Editing a minibinder against an abasic site processing protein

The binder covers a mixed surface on an abasic site processing protein from Actinomycetes. Strands present tryptophans and a lysine, a loop offers an aspartate, and several arginines form a positively charged patch.

The target sequence is: MCGRYVIARATGDLVPLLEAEPGLTYRERISWNVAITSEVPILLERVDDDAEIHRELHTARWGLLPVWAKDRTFSNRAFNARSETVTQKPTFRSAVRARRCAVLADAYYEWTGPKGAKQPYAVRPADHGLITFAGLYEWWKDPETAQWVLSCTILTGPSPETGQGDTLDELAQLHDRIPLAMSPETAQHWLSSGRLSADEAEALVERIRAESFGVVADWEVYPVDRAVGSVRSEGPQLMEPITPPGTSGSLPQL

The starting minibinder, 63 residues long, is: MEEAFKKILKELGISEDHPNYKTALAMVDMIYFIQFKNKENGLERLLAYAEKNRDYILSEINQ

In silico complex, binder last:
């Protein structure tokens, strides 16, 4: 599932773009190969005791840790949240009502192909704009160390049906799930700090899912070097387009 | 600090025998950490917040 992505934005670019302030625990994260359980930048709204709203950048562990989780390994089961069930699943239902965020990205990777020969593809806006994925967050107190850990998850939905044209057909062929990217308008509703009823949360999740194909319709999908498969690989070259091995006849694009 | 959170749960009518008492305690601890830890009279403010949001807290622990 969607378990690898890119965030390569400096703080000086994110702050004005998002009209947000760095939270106390925020630290810059730049990587072309972000894996689950690593720390990632998120955008959230916090309401203070004077009812003032603060848009804040934070650094969160990718892989949600609900308050009842026994240890950090729970993240391995909760780095994505299926939007079809997110309002009912014990792992996510509290957060979807009260602790919504945007997970920030430049692109994501997805693999397709036969076993042992899977080819990675990068997926991103054609204009190289910032992605805001619909996400959830939790603050979890580690029972062994008493440290507070901020964690997040990314909502997913079904990929488009075939026959929609262009990028939507490419996404349909790539994988049966997509991470749910938001328009700027829908992100404002999603980030709103107000607590939702279960019905209100379901309606907002449905809106995000219903709009997601329109959001990604002008994105691009292209093959990248298999080096990105190793979580130890790093650097901007990982996003460079390639000609997949075994394709006929093309001259190098250098 | 745990004793203060237990007192708050008692004020909300949440018994230590409640099957989800640990979750309730973790929830109050989390709210304090996020919103009130560095505020003057933070525990008093936490109690006021918890009373105002009692139905929300109860709905979460009764799930």
């Amino acid at each position: 599932m969607c378990g690898r992505y890119v965030i390569a934005r400096a703080t000086g670019d994110l702050v004005p773009l998002l009209e947000a302030e760095p939270g106390l625990t925020y630290r810059e994260r730049i990587s072309w190969n972000v894996a689950i359980t690593s720390e990632v930048p998120i955008l959230l709204e916090r309401v203070d005791d004077d009812a003032e709203i603060h848009r804040e950048l934070h650094t969160a562990r990718w892989g949600l840790l609900p308050v009842w989780a026994k240890d950090r390994t729970f993240s391995n089961r909760a780095f994505n949240a299926r939007s079809e069930t997110v309002t009912q699943k014990p792992t996510f239902r509290s957060a979807v009502r009260a602790r919504r965020c945007a997970v920030l990205a430049d692109a994501y990777y997805e693999w397709t192909g036969p076993k042992g020969a899977k080819q990675p593809y990068a997926v991103r806006p054609a204009d190289h704009g910032l992605i805001t994925f619909a996400g959830l967050y939790e603050w979890w107190k580690d029972p062994e160390t008493a440290q507070w850990v901020l964690s997040c998850t990314i909502l997913t939905g079904p990929s488009p049906e075939t026959g929609q044209g262009d990028t939507l057909d490419e996404l349909a062929q790539l994988h049966d799930r997509i991470p749910l990217a938001m328009s700027p308008e829908t992100a404002q509703h999603w980030l709103s700090s107000g607590r939702l009823s279960a019905d209100e949360a379901e309606a907002l999740v449905e809106r995000i899912r219903a709009e997601s194909f329109g959001v990604v319709a002008d994105w691009e999908v292209y093959p990248v070097d298999r080096a990105v498969g190793s979580v130890r690989s790093e650097g901007p070259q990982l996003m460079e387009p390639i000609t997949p091995p075994g394709t006929s006849g093309s001259l190098p694009q250098l | 600090m745990e004793e203060a959170f237990k007192k708050i749960l008692k004020e909300l009518g949440i018994s230590e025998d409640h099957p989800n008492y640990k979750t309730a305690l973790a929830m109050v601890d989390m709210i304090y950490f996020i919103q009130f830890k560095n505020k003057e009279n933070g525990l008093e403010r936490l109690l006021a917040y918890a009373e105002k949001n009692r139905d929300y807290i109860l709905s979460e622990i009764n799930q």

Every structure here is modelled, and every verdict on binding is a prediction drawn from those models, not a measurement. Each step edits the template, meaning the best design so far.

What happens with M30A and F33W, on the binder's second helix, where Met30 and Phe33 lie against target Trp139 and Trp148, and Met30 also meets target Arg99? The variant ranks worse and cannot be placed reliably on the target. Alanine may leave a hollow, or tryptophan may crowd the site.

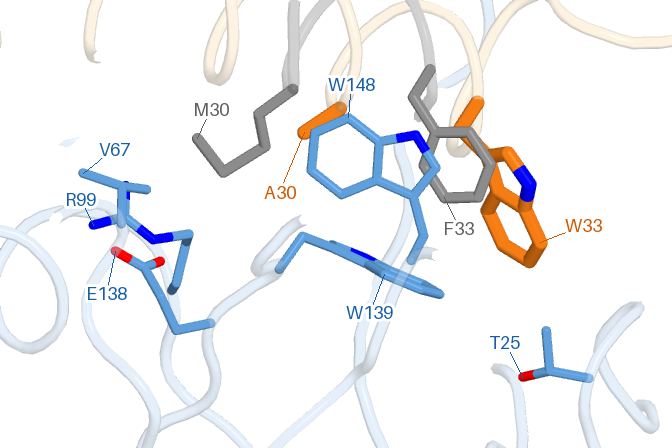
M30A and F33W near target Arg99, Trp139 and Trp148, with old side chains gray, new ones orange and target residues blue. Only one of the repeated predictions is pictured each time, with dashes for its possible hydrogen bonds; only those that persist from model to model count as bonds in the text.

How do M30Y and I34F fare, putting rings in place of that methionine and of binder Ile34, which touches target Trp139? Predicted affinity falls, and no dependable bound arrangement emerges. One or both rings may be too bulky to fit against the tryptophans.

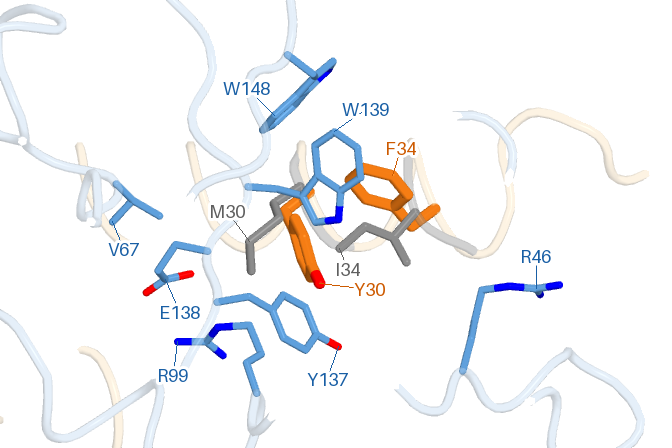
M30Y and I34F beside target Arg46, Arg99, Trp139 and Trp148.

What comes of A26L, where binder Ala26 only grazes target Val67 and Trp148, together with F33D at the tryptophan pair? This is a poorer predicted binder, with an uncertain placement. Putting a charge against aromatic rings is a plausible cost, though leucine's effect cannot be separated from it.

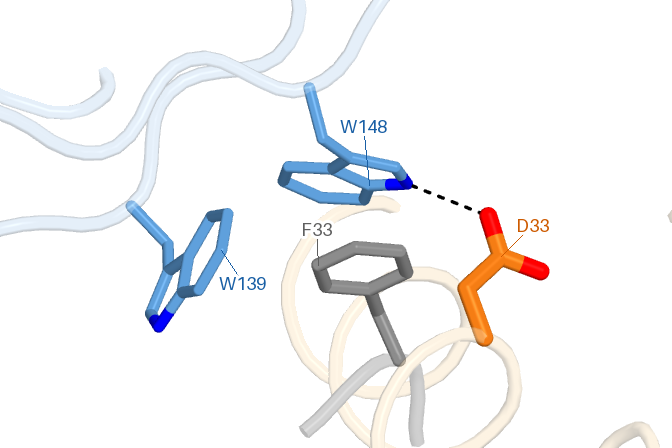
F33D facing target Trp139 and Trp148.

And M30F at the tryptophans, paired with Y56W on the third helix, where binder Tyr56 rests on target Arg195? The modelled interface deteriorates, leaving no trustworthy contacts to read. Either larger side chain could be hard to accommodate, and the starting design remains the template.

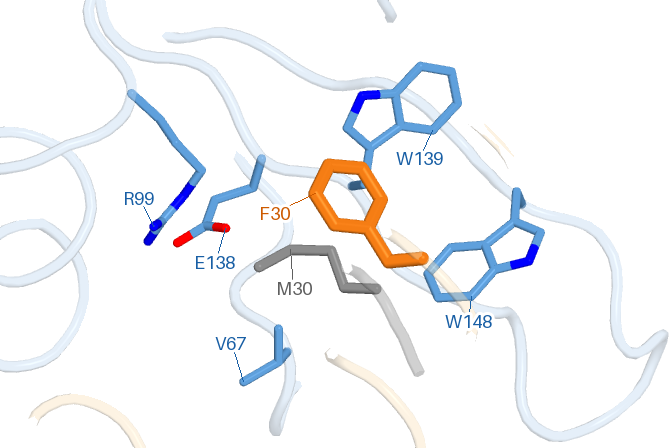
M30F among target Val67, Arg99, Trp139 and Trp148.

What does A26H do alone, replacing the alanine that skims target Val67 and Trp148? Predicted affinity rises sharply, and this becomes the template. His26 settles against both residues and hydrogen bonds to the backbone of target Trp139. Its ring probably fills spare room while satisfying a polar backbone group. Elsewhere, binder Tyr49 gains contact with target Asp49, while binder Arg45 loses its salt bridge to that aspartate.

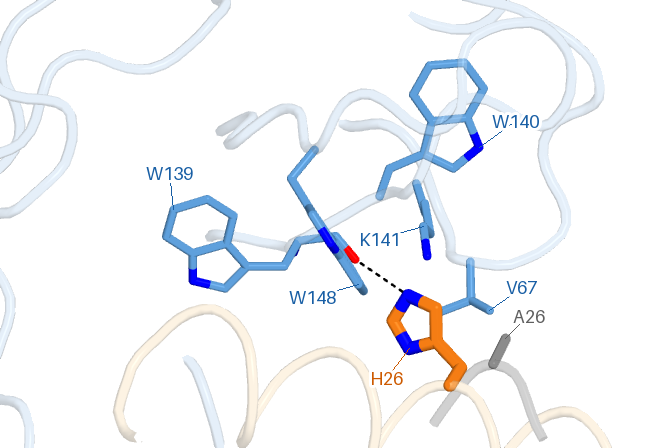
A26H with target Val67, Trp139 and Trp148.

What follows from I34V, beside target Trp139, and Q63D, at a terminal glutamine that now just brushes target Arg93, Arg97 and Arg195? The design ranks better, and both edits are kept. Val34 still touches Trp139, and Asp63 forms salt bridges with Arg97 and Arg195. Binder Gln35 also gains hydrogen bonds to target Arg46 and the backbone of Val47. Charge pairing is a likely benefit, but the smaller valine may contribute too.

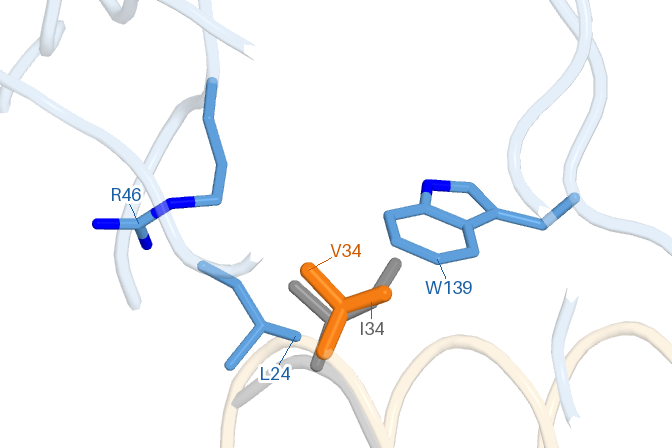
I34V near target Leu24, Arg46 and Trp139.

How does the template respond to F36R and S59E, where binder Phe36 leans on target Asp49 and binder Ser59 on target Arg195? The result is a far poorer predicted binder, with no reliable placement. Both new charges look complementary, so perhaps the shape of the original side chains matters more here.

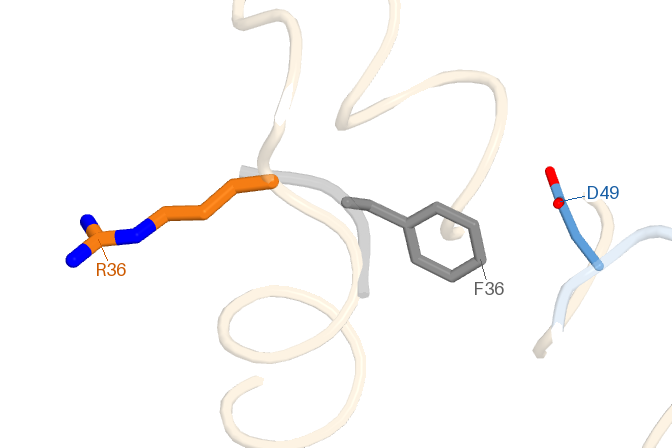
F36R near target Asp49, with the variant laid onto the earlier design's pose.

What about Y49M and Y56Q, replacing binder tyrosines that sit against target Asp49 and Arg195, respectively? Predicted affinity falls steeply. Neither new residue keeps a steady hold on the target, and binder Gln35 loses its hydrogen bond to target Arg46. Broad, rigid rings may provide packing that flexible chains cannot.

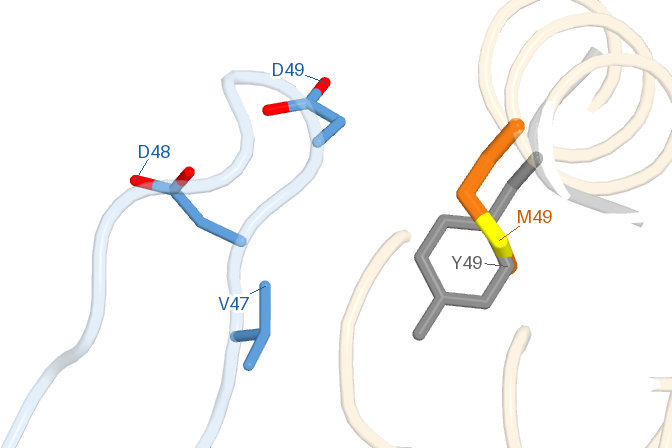
Y49M beside target Val47, Asp48 and Asp49.

What is the effect of G42P, at a third-helix glycine with no lasting target contact? The ranking stays about the same, and the template keeps glycine. Proline makes no steady contact either, and the helix appears to tolerate its rigidity at this spot.

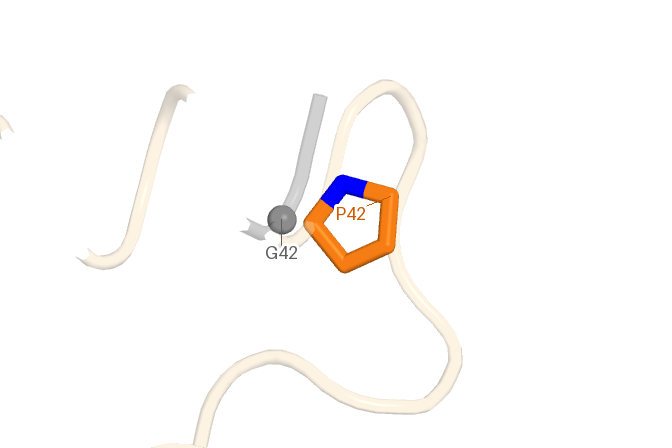
G42P, with no target residue close enough to be drawn.

Where do H26Q and D29N lead, given that binder His26 meets target Val67, Trp139 and Trp148, while binder Asp29 touches Trp148 and forms a salt bridge with target Lys141? The variant ranks far worse, and its position on the target is unresolved. The amides can still hydrogen bond, so the missing ring, the missing charge or both may be responsible.

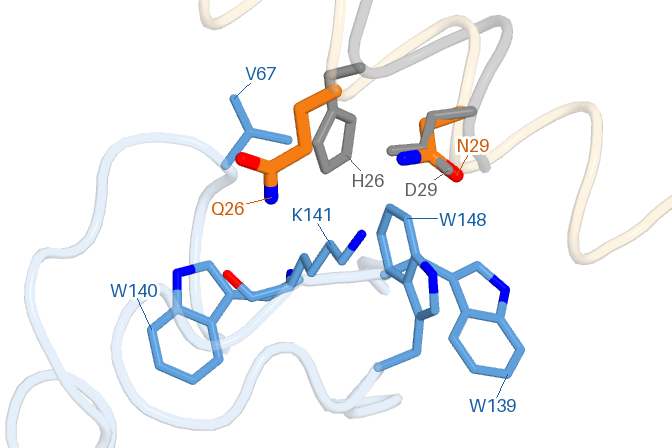
H26Q and D29N with target Val67, Trp139, Lys141 and Trp148.

How do V34A and R45F turn out, when binder Val34 touches target Trp139 and binder Arg45, in the current template, again pairs with target Asp49? The modelled interface deteriorates greatly, with no convincing bound arrangement. Alanine may be too short to cover the tryptophan, and phenylalanine cannot form a salt bridge.

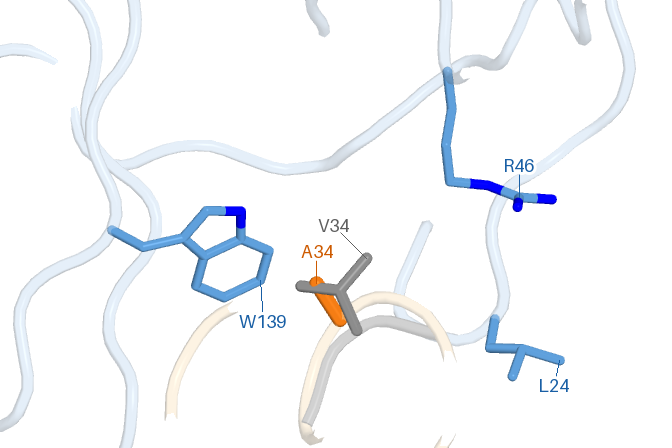
V34A near target Leu24, Arg46 and Trp139.

What if D29Y and R45K replace the binder's salt bridge partners for target Lys141 and Asp49? Predicted affinity falls a long way, and the binder's placement is doubtful. Tyrosine adds bulk and removes the charge facing Lys141, a plausible cause, although the new lysine may share the blame.

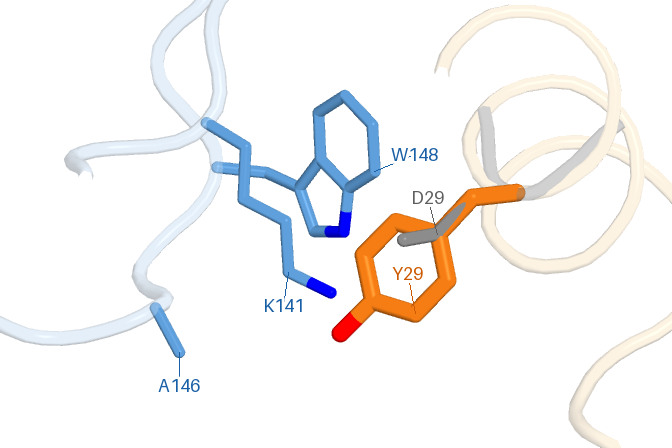
D29Y near target Lys141 and Trp148, with the variant laid onto the earlier design's pose.

How does F33I do alone, where the phenylalanine now spans target Leu24, Trp139 and Trp148? This step gives a poorer predicted binder. Ile33 keeps both tryptophan contacts but loses Leu24, suggesting that the ring's reach matters as well as its hydrophobicity.

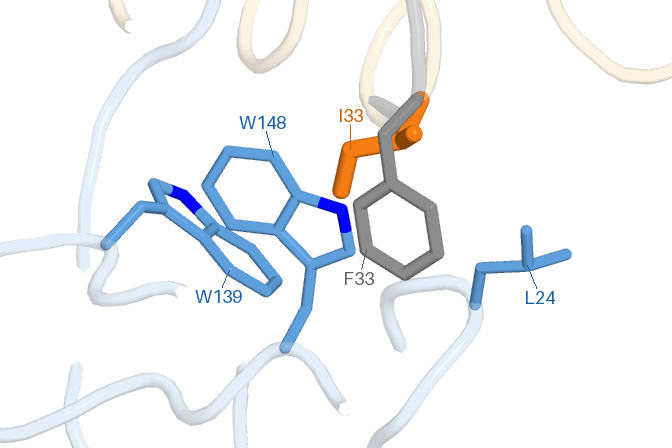
F33I with target Leu24, Trp139 and Trp148.

What results from R45K, at the arginine paired with target Asp49, and S59K, at the serine against target Arg195? The design ranks worse. Lys45 holds no steady contact, Lys59 hardly reaches Arg195, and binder Gln35 loses its contacts with target Arg46 and Val47. Lysine may lack arginine's geometry at position 45, and at 59 it may be repelled by Arg195.

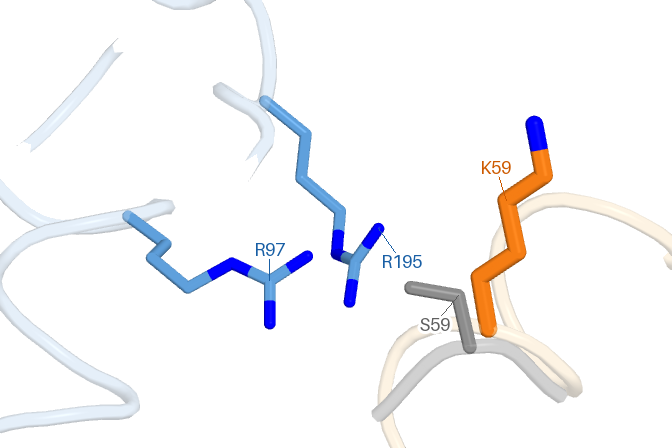
S59K near target Arg97 and Arg195.

What do T23K and E60D bring, where binder Thr23 has no stable target contact and binder Glu60 hydrogen bonds to target Ser94 and forms salt bridges with Arg99 and Arg195? The modelled interface improves, and both edits join the template. Lys23 finds no steady partner, Asp60 keeps the glutamate's contacts, and binder Asp63 now nestles against target Ser94 and Arg97. The shorter acid may draw the helix end closer, but the contacts do not settle which edit helps.

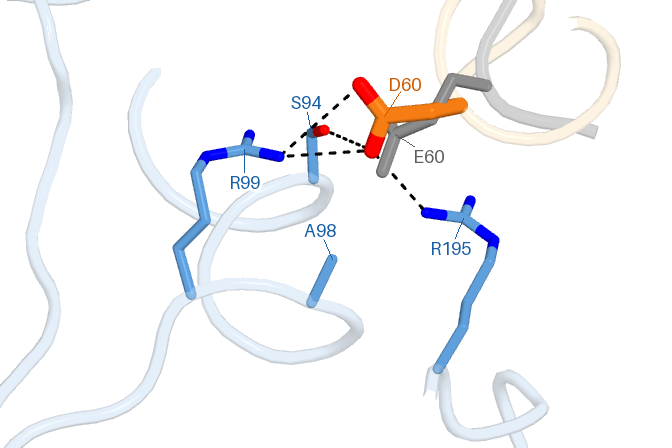
E60D among target Ser94, Arg99 and Arg195.

The best design carries T23K, A26H, I34V, E60D and Q63D, and is a far better predicted binder than the start. Its sequence is: MEEAFKKILKELGISEDHPNYKKALHMVDMIYFVQFKNKENGLERLLAYAEKNRDYILSDIND

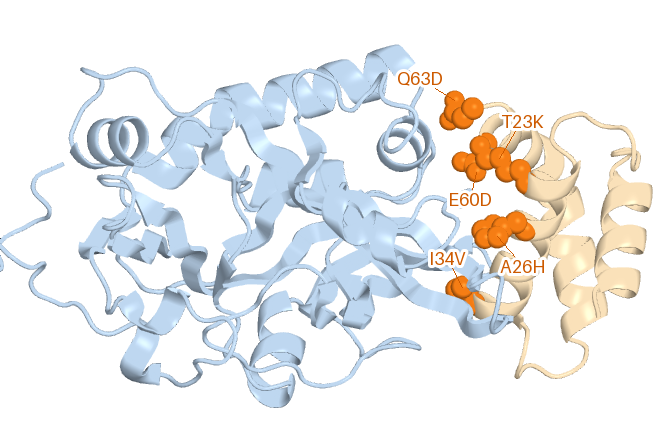
The whole final complex, with the target pale blue, the binder pale orange and side chains that differ from the start as orange spheres.

So what does this target want from a binder? The predictions favor a closely fitted second helix over target Trp139 and Trp148. The clearest gain is histidine at binder position 26, a ring that both packs and hydrogen bonds. Beside it sit a flexible methionine at 30, an aromatic ring at 33 and a branched hydrophobic residue at 34.

Around that core, the predictions favor an acid at binder position 29 for target Lys141, arginine at 45 for target Asp49, and aspartates at 60 and 63 for the arginine patch. Binder Gln35 and Ser59 add hydrogen bonds, while Phe36, Tyr49 and Tyr56 supply flat packing surfaces. The models disfavor rings or alanine at 30, loss of the contacting aromatics, lysine at 45 and long charged residues at 59, though most of these lessons rest on paired edits.